The target is a bacterial AraC effector-binding domain-containing protein: MEAGQPAAPPPQANELPAQPGDPFGEEVEFAERRILSIKGGAGWENGFEALRQAFETVQAGLAERKLTADGKPVVVYLRADDAGFDFEAGIPVAGAPETADAPADDRLGIRRTPSGRAVRFTHRGAFDTMDRTYDAMTNLLDEKRLDVGEVYVEEYQTDPLTTPQDQLRVFIYVFPK

The starting design is a minibinder of 69 residues: MSDDERMERAFRRYLEKLERFLEKHRNDRLLRIFAAYGAFLYLFALFRRNGASRRQQRRYKRRLRRVLR

In silico complex, binder last:
């Protein structure tokens, strides 16, 4: 039984077809994606603003380079500690992205996401309930004794900047060692 | 230093920074919401790096929630 669930906006009865439940702990194969991305780092107190600015840069870059988005925005978390985190924020692209466009440093360029066997989780709701999702994730990983790597991916099914706060949908992928 | 001691030191330093941030932005409800999100991302990384047990995770989450209030 789900406990403490807030009053979510209900779908109208029979307006949408029945859908499978959101995955939580589902093993999947995460395919490598080519993303137009920028690398960055931030302290925990200003990480959201850093990610927002990163995605604004990526959006402008799509337009400048006349690239077509081919998937949902992703954040690849590369490393985290008590000082902050490092990330790649990007949008998958289709077609013939220029492979020699990636700079040697953190600047905007074409990069590859992690790939391989992953475990997928879903967050649905507001940002202020994201803690419940990560709480449940850590409990499940510990219960299954799954040792996962430091790198993980958030894939935003809804735009976190423009979607009403209580309607976010995010897939979270961790990669077993 | 043990893995538990290293984890505790890192967590205390993080909490001190978080407390200062929340005090500085006491009247900014949106920043406080995003700080809570970031704090749980931090805990997720801390637990994976240090192999925290279920009991340890519950204790750290409780301490964090107390600060976020």
């Amino acid at each position: 039984m789900e406990a403490g669930q807030p009053a979510a906006p209900p779908p109208q009865a029979n307006e949408l077809p029945a859908q499978p439940g959101d995955p939580f702990g589902e093993e999947v194969e995460f395919a490598e994606r080519r993303i137009l991305s920028i690398k960055g780092g931030a302290g925990w107190e200003n990480g959201f603003e850093a990610l927002r600015q990163a995605f604004e840069t990526v959006q402008a870059g799509l337009a400048e380079r006349k690239l077509t988005a081919d998937g949902k925005p992703v954040v690849v978390y590369l490393r985290a500690d008590d000082a902050g985190f490092d990330f790649e924020a990007g949008i998958p692209v289709a077609g013939a992205p220029e492979t020699a466009d990636a700079p040697a440093d953190d600047r905007l360029g074409i990069r590859r996401t992690p790939s391989g066997r992953a475990v997928r989780f879903t967050h649905r709701g507001a940002f202020d309930t994201m803690d419940r999702t990560y709480d449940a994730m850590t409990n499940l990983l510990d219960e299954k004794r799954l040792d996962v790597g430091e790198v993980y991916v958030e894939e935003y099914q809804t735009d976190p900047l423009t979607t009403p706060q209580d309607q976010l949908r995010v897939f979270i992928y961790v990669f077993p060692k | 230093m043990s893995d538990d001691e290293r984890m505790e030191r890192a967590f205390r330093r993080y909490l001190e920074k978080l407390e200062r941030f929340l005090e500085k932005h006491r009247n900014d409800r949106l920043l406080r919401i995003f700080a809570a999100y970031g704090a749980f991302l931090y805990l997720f990384a801390l637990f994976r790096r240090n192999g925290a047990s279920r009991r340890q995770q519950r204790r750290y989450k409780r301490r964090l929630r107390r600060v976020l209030r």

The binder's second helix lies across an aromatic site formed by target Trp44, Phe48, Tyr77, Phe127, Tyr134 and Tyr152. Its first helix reaches target Trp44, Glu45 and Asp82, while its third offers positive charges to target Asp131 and Asp135.

All structures and binding effects here are computed predictions, not measurements. Each mutant is made from, and compared with, the best design so far, called the parent sequence.

## Mutant 1: Y42S

Q: Would swapping the parent sequence for the Y42S mutant improve binding?

A: No, a setback is predicted. Binder Tyr42, on helix 2, rests against target Trp44, Asp81 and Asp82. With serine, the binder cannot be placed reliably on the target. The small side chain probably leaves bare the surface that the ring covers.

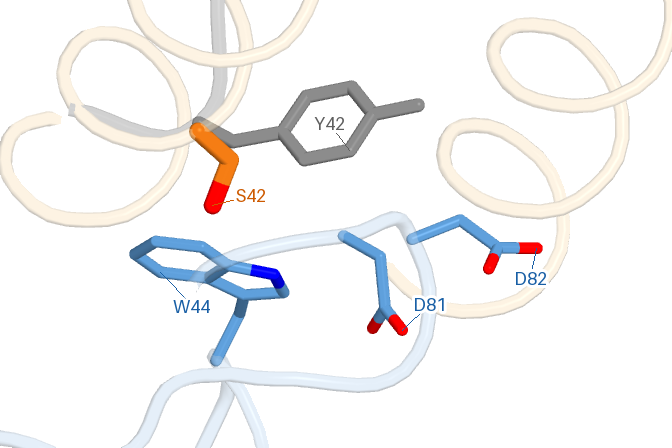
Y42S is laid onto the parent's pose, with the old side chain gray, the new one orange, and target Trp44, Asp81 and Asp82 blue. Here and below, any dashes link polar atoms that lie close in one sampled model; the text goes by what most predictions agree on, which may be fewer bonds.

## Mutant 2: R65H

Q: Is R65H a neutral change as far as binding goes?

A: Yes, it is predicted to be about neutral. Binder Arg65, on helix 3, forms salt bridges with target Asp131 and Asp135. Histidine gives these up but touches and hydrogen-bonds to Asp131, which may compensate. The parent keeps arginine.

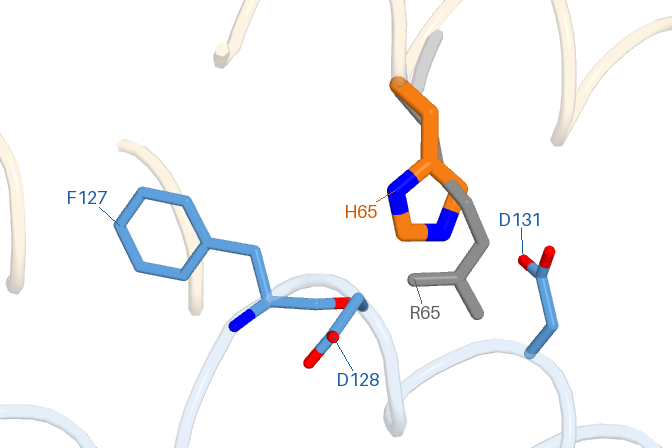
R65H is shown with target Phe127, Asp128 and Asp131.

## Mutant 3: Y42L

Q: Does the Y42L mutant bind less or more avidly than the parent sequence?

A: Less avidly, by prediction. Leucine is larger and more hydrophobic than serine, yet it too yields no dependable model of the complex. This suggests that hydrophobicity alone cannot replace tyrosine's flat ring and hydroxyl beside target Trp44, Asp81 and Asp82.

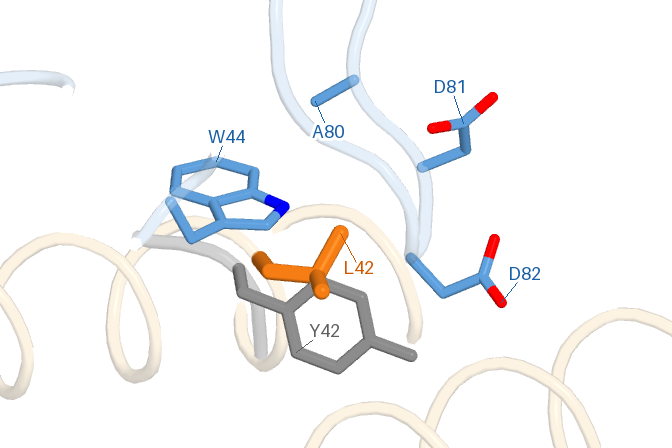
Y42L is laid onto the parent's pose beside target Trp44, Ala80, Asp81 and Asp82.

## Mutant 4: F34R/Y42K

Q: How would binding shift if the binder took on F34R/Y42K?

A: It is expected to weaken. In the parent, binder Phe34 meets target Phe48, and binder Tyr42 meets target Trp44. Both rings become flexible, charged chains, and the binding mode turns uncertain. Lost aromatic packing is a plausible cause, though the two effects cannot be separated.

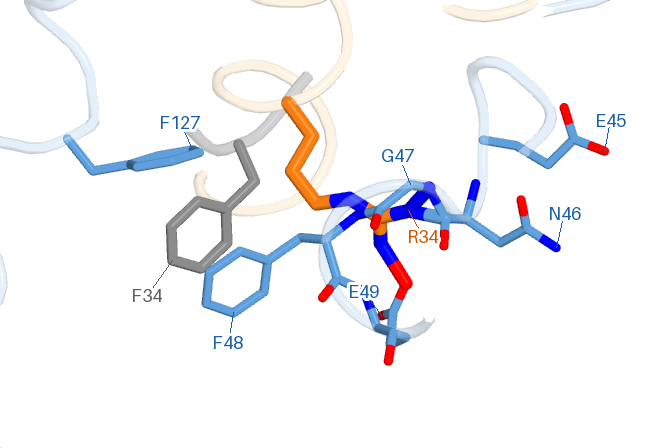
F34R is shown with target residues including Phe48 and Phe127.

## Mutant 5: Y42D

Q: Y42D: keep or toss, binding-wise?

A: Toss; predicted binding worsens. No trustworthy complex emerges to inspect. Aspartate removes the ring that lies against target Trp44, and its charge might also repel target Asp81 and Asp82.

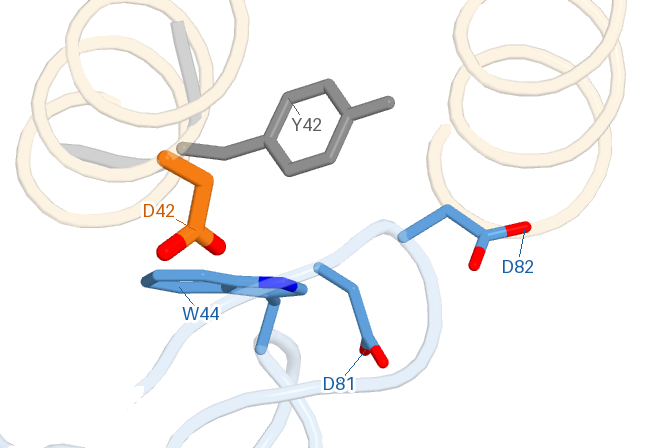
Y42D is laid onto the parent's pose beside target Trp44, Asp81 and Asp82.

## Mutant 6: F21Y

Q: How does F21Y compare with the parent sequence?

A: It roughly matches the parent in predicted binding and is not adopted. Binder Phe21, on helix 1, touches target Glu45. Tyrosine keeps that contact and adds a hydrogen bond to the Glu45 backbone, while binder Arg54 gains a salt bridge to target Asp142. Such polar contacts may only repay the cost of displacing water.

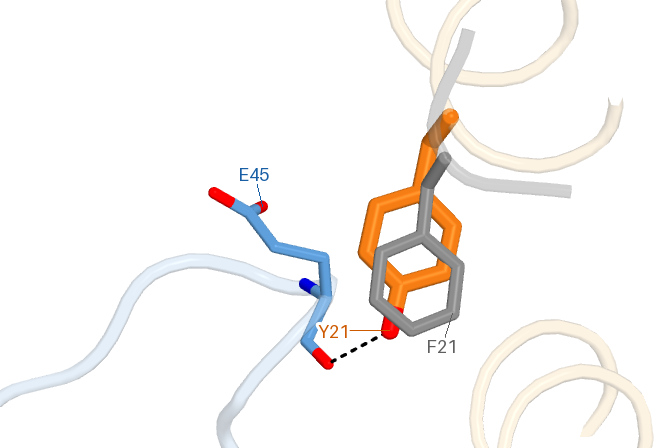
F21Y is shown with target Glu45.

## Mutant 7: Y37F/R48W

Q: Would replacing the parent sequence with Y37F/R48W improve binding?

A: No, the prediction is a setback, with the binder's placement unresolved. Binder Tyr37 hydrogen-bonds to target Glu154 and Tyr156, which phenylalanine cannot do. Binder Arg48 bonds to the backbone of target Gly149 and Glu150, an arrangement that bulky tryptophan is unlikely to reproduce. Either loss could be responsible.

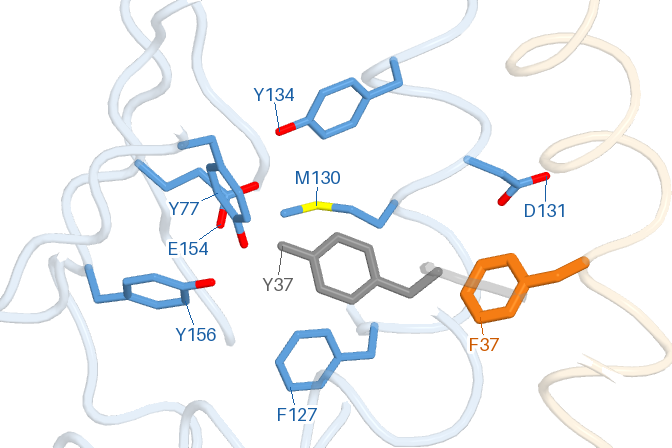
Y37F is laid onto the parent's pose among target residues including Phe127, Met130, Glu154 and Tyr156.

## Mutant 8: F40D/L41I

Q: Is F40D/L41I neutral for binding?

A: No, it is predicted to be highly beneficial, and this mutant becomes the parent sequence. On helix 2, binder Phe40 lies against target Asp131, an awkward partner for a nonpolar ring. The new aspartate hydrogen-bonds to that residue's backbone and also touches target Tyr134. Binder Ile41 retains leucine's contacts with target Trp44 and Tyr77 but drops Tyr134 and Tyr152.

Elsewhere, binder Lys17 gains a hydrogen bond to the backbone of target Asp82, and binder Arg48 pairs with target Asp142. The helix may be seated better, though this mutant cannot show which mutation is responsible.

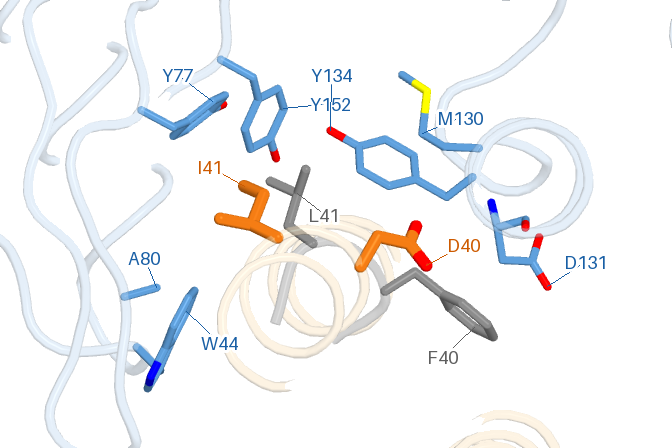
F40D/L41I is shown with target residues including Trp44, Tyr77, Asp131 and Tyr134.

## Mutant 9: Y14F/F34W

Q: Does Y14F/F34W bind less or more avidly than the parent sequence?

A: Far less avidly, according to the prediction. Without its hydroxyl, binder residue 14 on helix 1 still touches target Trp44 but loses Asp82. Binder Trp34 keeps target Phe48 and Phe127 and adds Pro160. Binder Arg48 and Gln57 both lose their links to target Asp142. This pair alone cannot show which mutation does the harm.

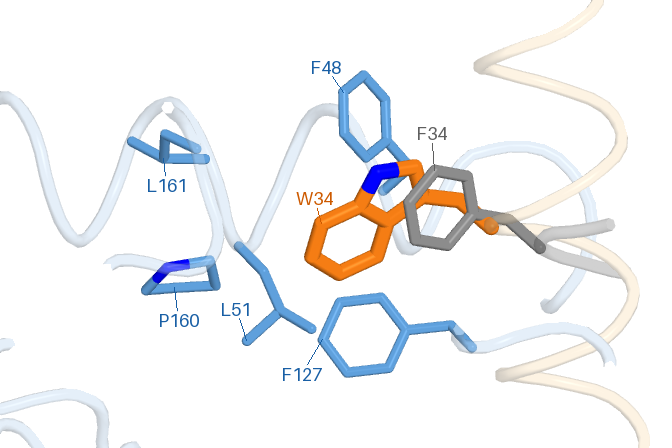
F34W is shown with target Phe48, Leu51, Phe127, Pro160 and Leu161.

## Mutant 10: I33A

Q: How would binding shift with I33A?

A: It is expected to stay about the same, so the parent stands. Binder Ile33, on helix 2, touches target Phe127 and Asp128, whereas alanine reaches only Asp128. Binder Leu30 and Leu31 gain contact with target Phe48, perhaps offsetting the loss.

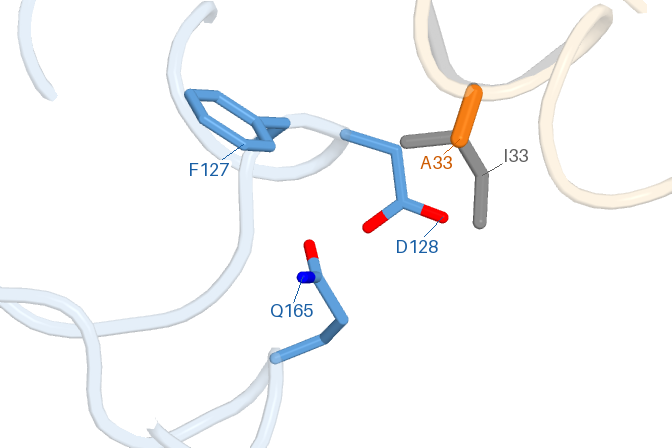
I33A is shown with target Phe127, Asp128 and Gln165.

## Mutant 11: G38A/K61A

Q: G38A/K61A: keep or toss?

A: Toss; predicted binding worsens sharply, and no reliable complex is found. Binder Gly38, on helix 2, just grazes target Trp44, where even a methyl group might crowd the fit. K61A removes the helix 3 side chain that forms a salt bridge with target Asp135 and a hydrogen bond with Thr138. Either mutation, or both, could be at fault.

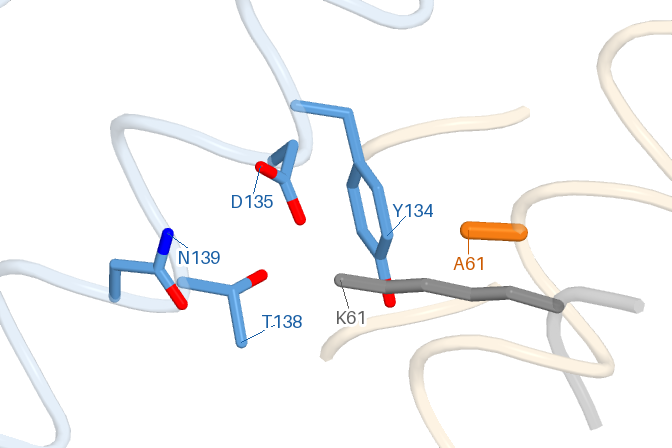
K61A is shown with target Tyr134, Asp135, Thr138 and Asn139.

## Mutant 12: F34W

Q: How does F34W alone compare with the parent sequence?

A: It outperforms the parent in predicted binding and is carried forward. Like phenylalanine, binder Trp34 meets target Phe48 and Phe127, and its larger ring probably fills the space better. Binder Ile33, Ala36 and Asp40 gain contacts with target Gln165, Asp128 and Met130, respectively.

The links to target Asp142 vanish here too, so their loss is unlikely to explain mutant 9. The comparison points instead to Y14F, and thus to the value of binder Tyr14's hydroxyl.

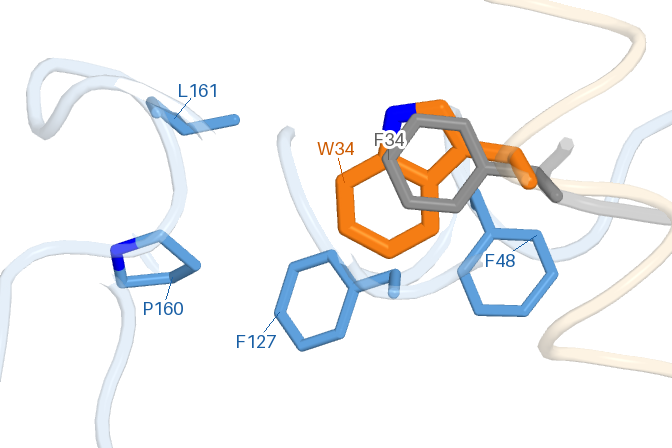
F34W is shown with target Phe48, Phe127, Pro160 and Leu161.

## Mutant 13: F44Y

Q: Would swapping the parent sequence for F44Y improve binding?

A: No, it is predicted to be a lateral change, and phenylalanine stays. Binder Phe44, on helix 2, nestles among target Tyr134, Met137, Glu150, Tyr152 and Val174. Tyrosine preserves these contacts and hydrogen-bonds to the backbone of target Gly149, which may just balance the cost of burying a hydroxyl.

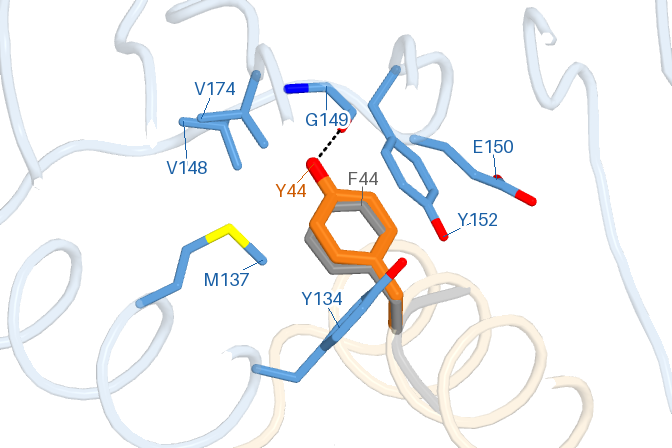
F44Y is shown with target residues including Tyr134, Met137, Gly149 and Tyr152.

## Mutant 14: G38W

Q: Is G38W a neutral change?

A: No, it is predicted to be highly detrimental. The largest side chain replaces a glycine that skims target Trp44, and the binder no longer docks convincingly. Helix 2 probably needs clearance here, a reading that also fits mutant 11.

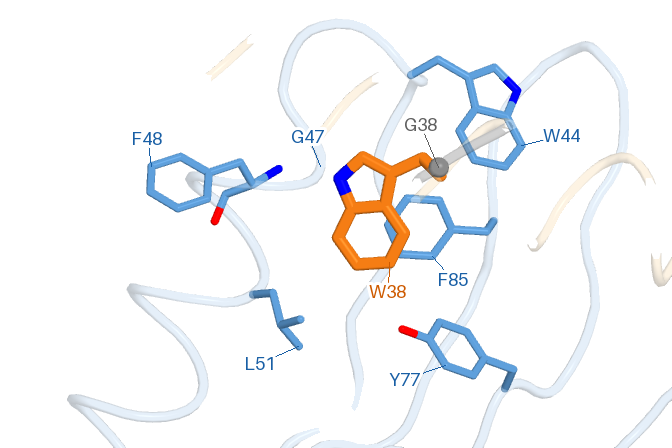
G38W is shown with target residues including Trp44, Phe48, Tyr77 and Phe85.

## Mutant 15: I41L

Q: Does I41L bind less or more avidly than the parent sequence?

A: Far less avidly, as modelled. The restored leucine keeps target Trp44 and Tyr77 and regains Tyr152. However, binder Asp40 now sits near the like charge of target Asp131, and binder Arg13 and Lys17 lose contacts with target Asp82. Leucine's different branching may shift the binder unfavorably. This reversal shows that Ile41 matters in this parent, while Asp40's own contribution remains untested.

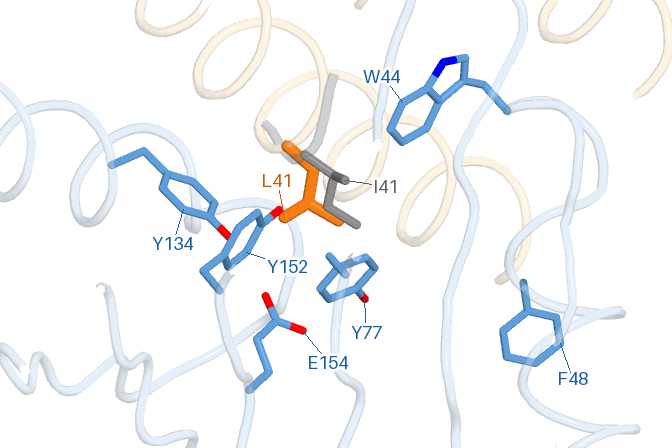
I41L is shown with target residues including Trp44, Tyr77 and Tyr152.

## Mutant 16: F21H/Y42R

Q: How would binding shift with F21H/Y42R?

A: It is expected to weaken greatly. Binder Phe21 touches target Glu45, binder Tyr42 touches target Trp44 and Asp81, and the mutant's contacts cannot be modelled with confidence. Earlier results make the loss of Tyr42 the likelier cause, although F21H may contribute.

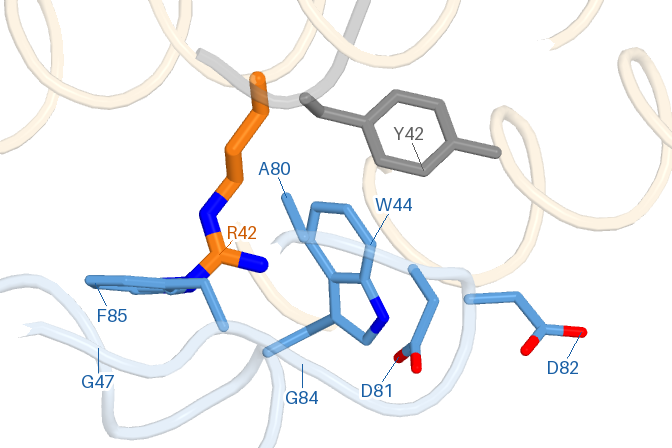
Y42R is shown with target residues including Trp44, Asp81 and Asp82.

## Mutant 17: Y37H

Q: Y37H: keep or toss, binding-wise?

A: Keep; predicted binding improves. Binder His37 preserves tyrosine's contacts with target Phe127 and Met130 and its hydrogen bond to Glu154. It gives up the bond to target Tyr156 but now touches Tyr134. Binder Trp34 reaches target Trp44 and binder Leu31 reaches target Phe48, although binder Lys17 loses its salt bridge to target Asp82. The smaller polar ring may let helix 2 settle closer.

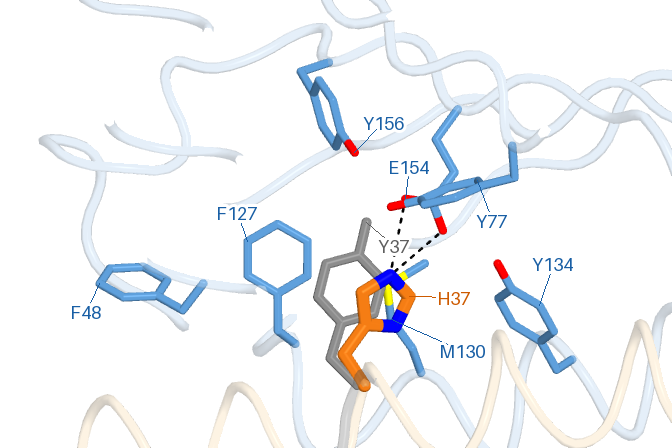
Y37H is shown with target residues including Phe127, Met130, Tyr134 and Glu154.

## What the target wants

The best design carries F34W/Y37H/F40D/L41I and is predicted to bind far better than the start, with a confidently modelled interface: MSDDERMERAFRRYLEKLERFLEKHRNDRLLRIWAAHGADIYLFALFRRNGASRRQQRRYKRRLRRVLR

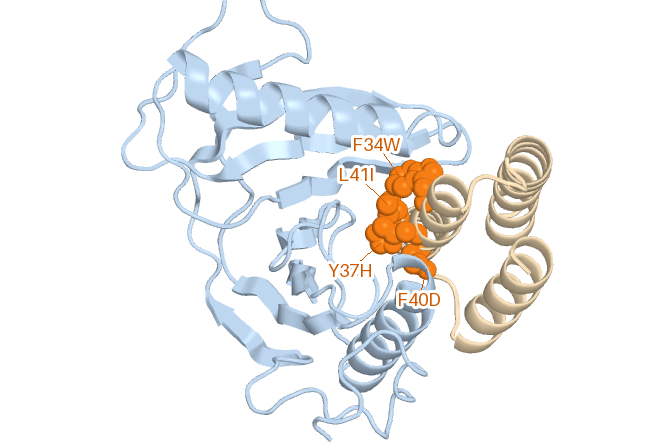
The final complex has the target in pale blue and the binder in pale orange, with side chains that differ from the start as orange spheres.

The predictions favor a closely fitted helix 2. They prefer tryptophan at binder position 34, against target Trp44 and Phe48, and histidine at 37, a compact ring that bonds to target Glu154. Isoleucine is preferred over leucine at binder position 41, at least alongside Asp40. Binder position 44 accepts phenylalanine or tyrosine in the pocket by target Met137 and Tyr152.

Around target Trp44 and Asp82, the predictions favor tyrosine at binder positions 14 and 42. Binder Arg13, Arg48, Arg49, Lys61 and Arg65 pair with the target's acidic residues, though histidine serves about as well at 65. Binder positions 21 and 33 also allow some latitude.

The predictions argue against replacing binder Tyr42, removing the hydroxyl of Tyr14 or adding bulk at Gly38. They appear to reward a snug fit more than an extra hydrogen bond.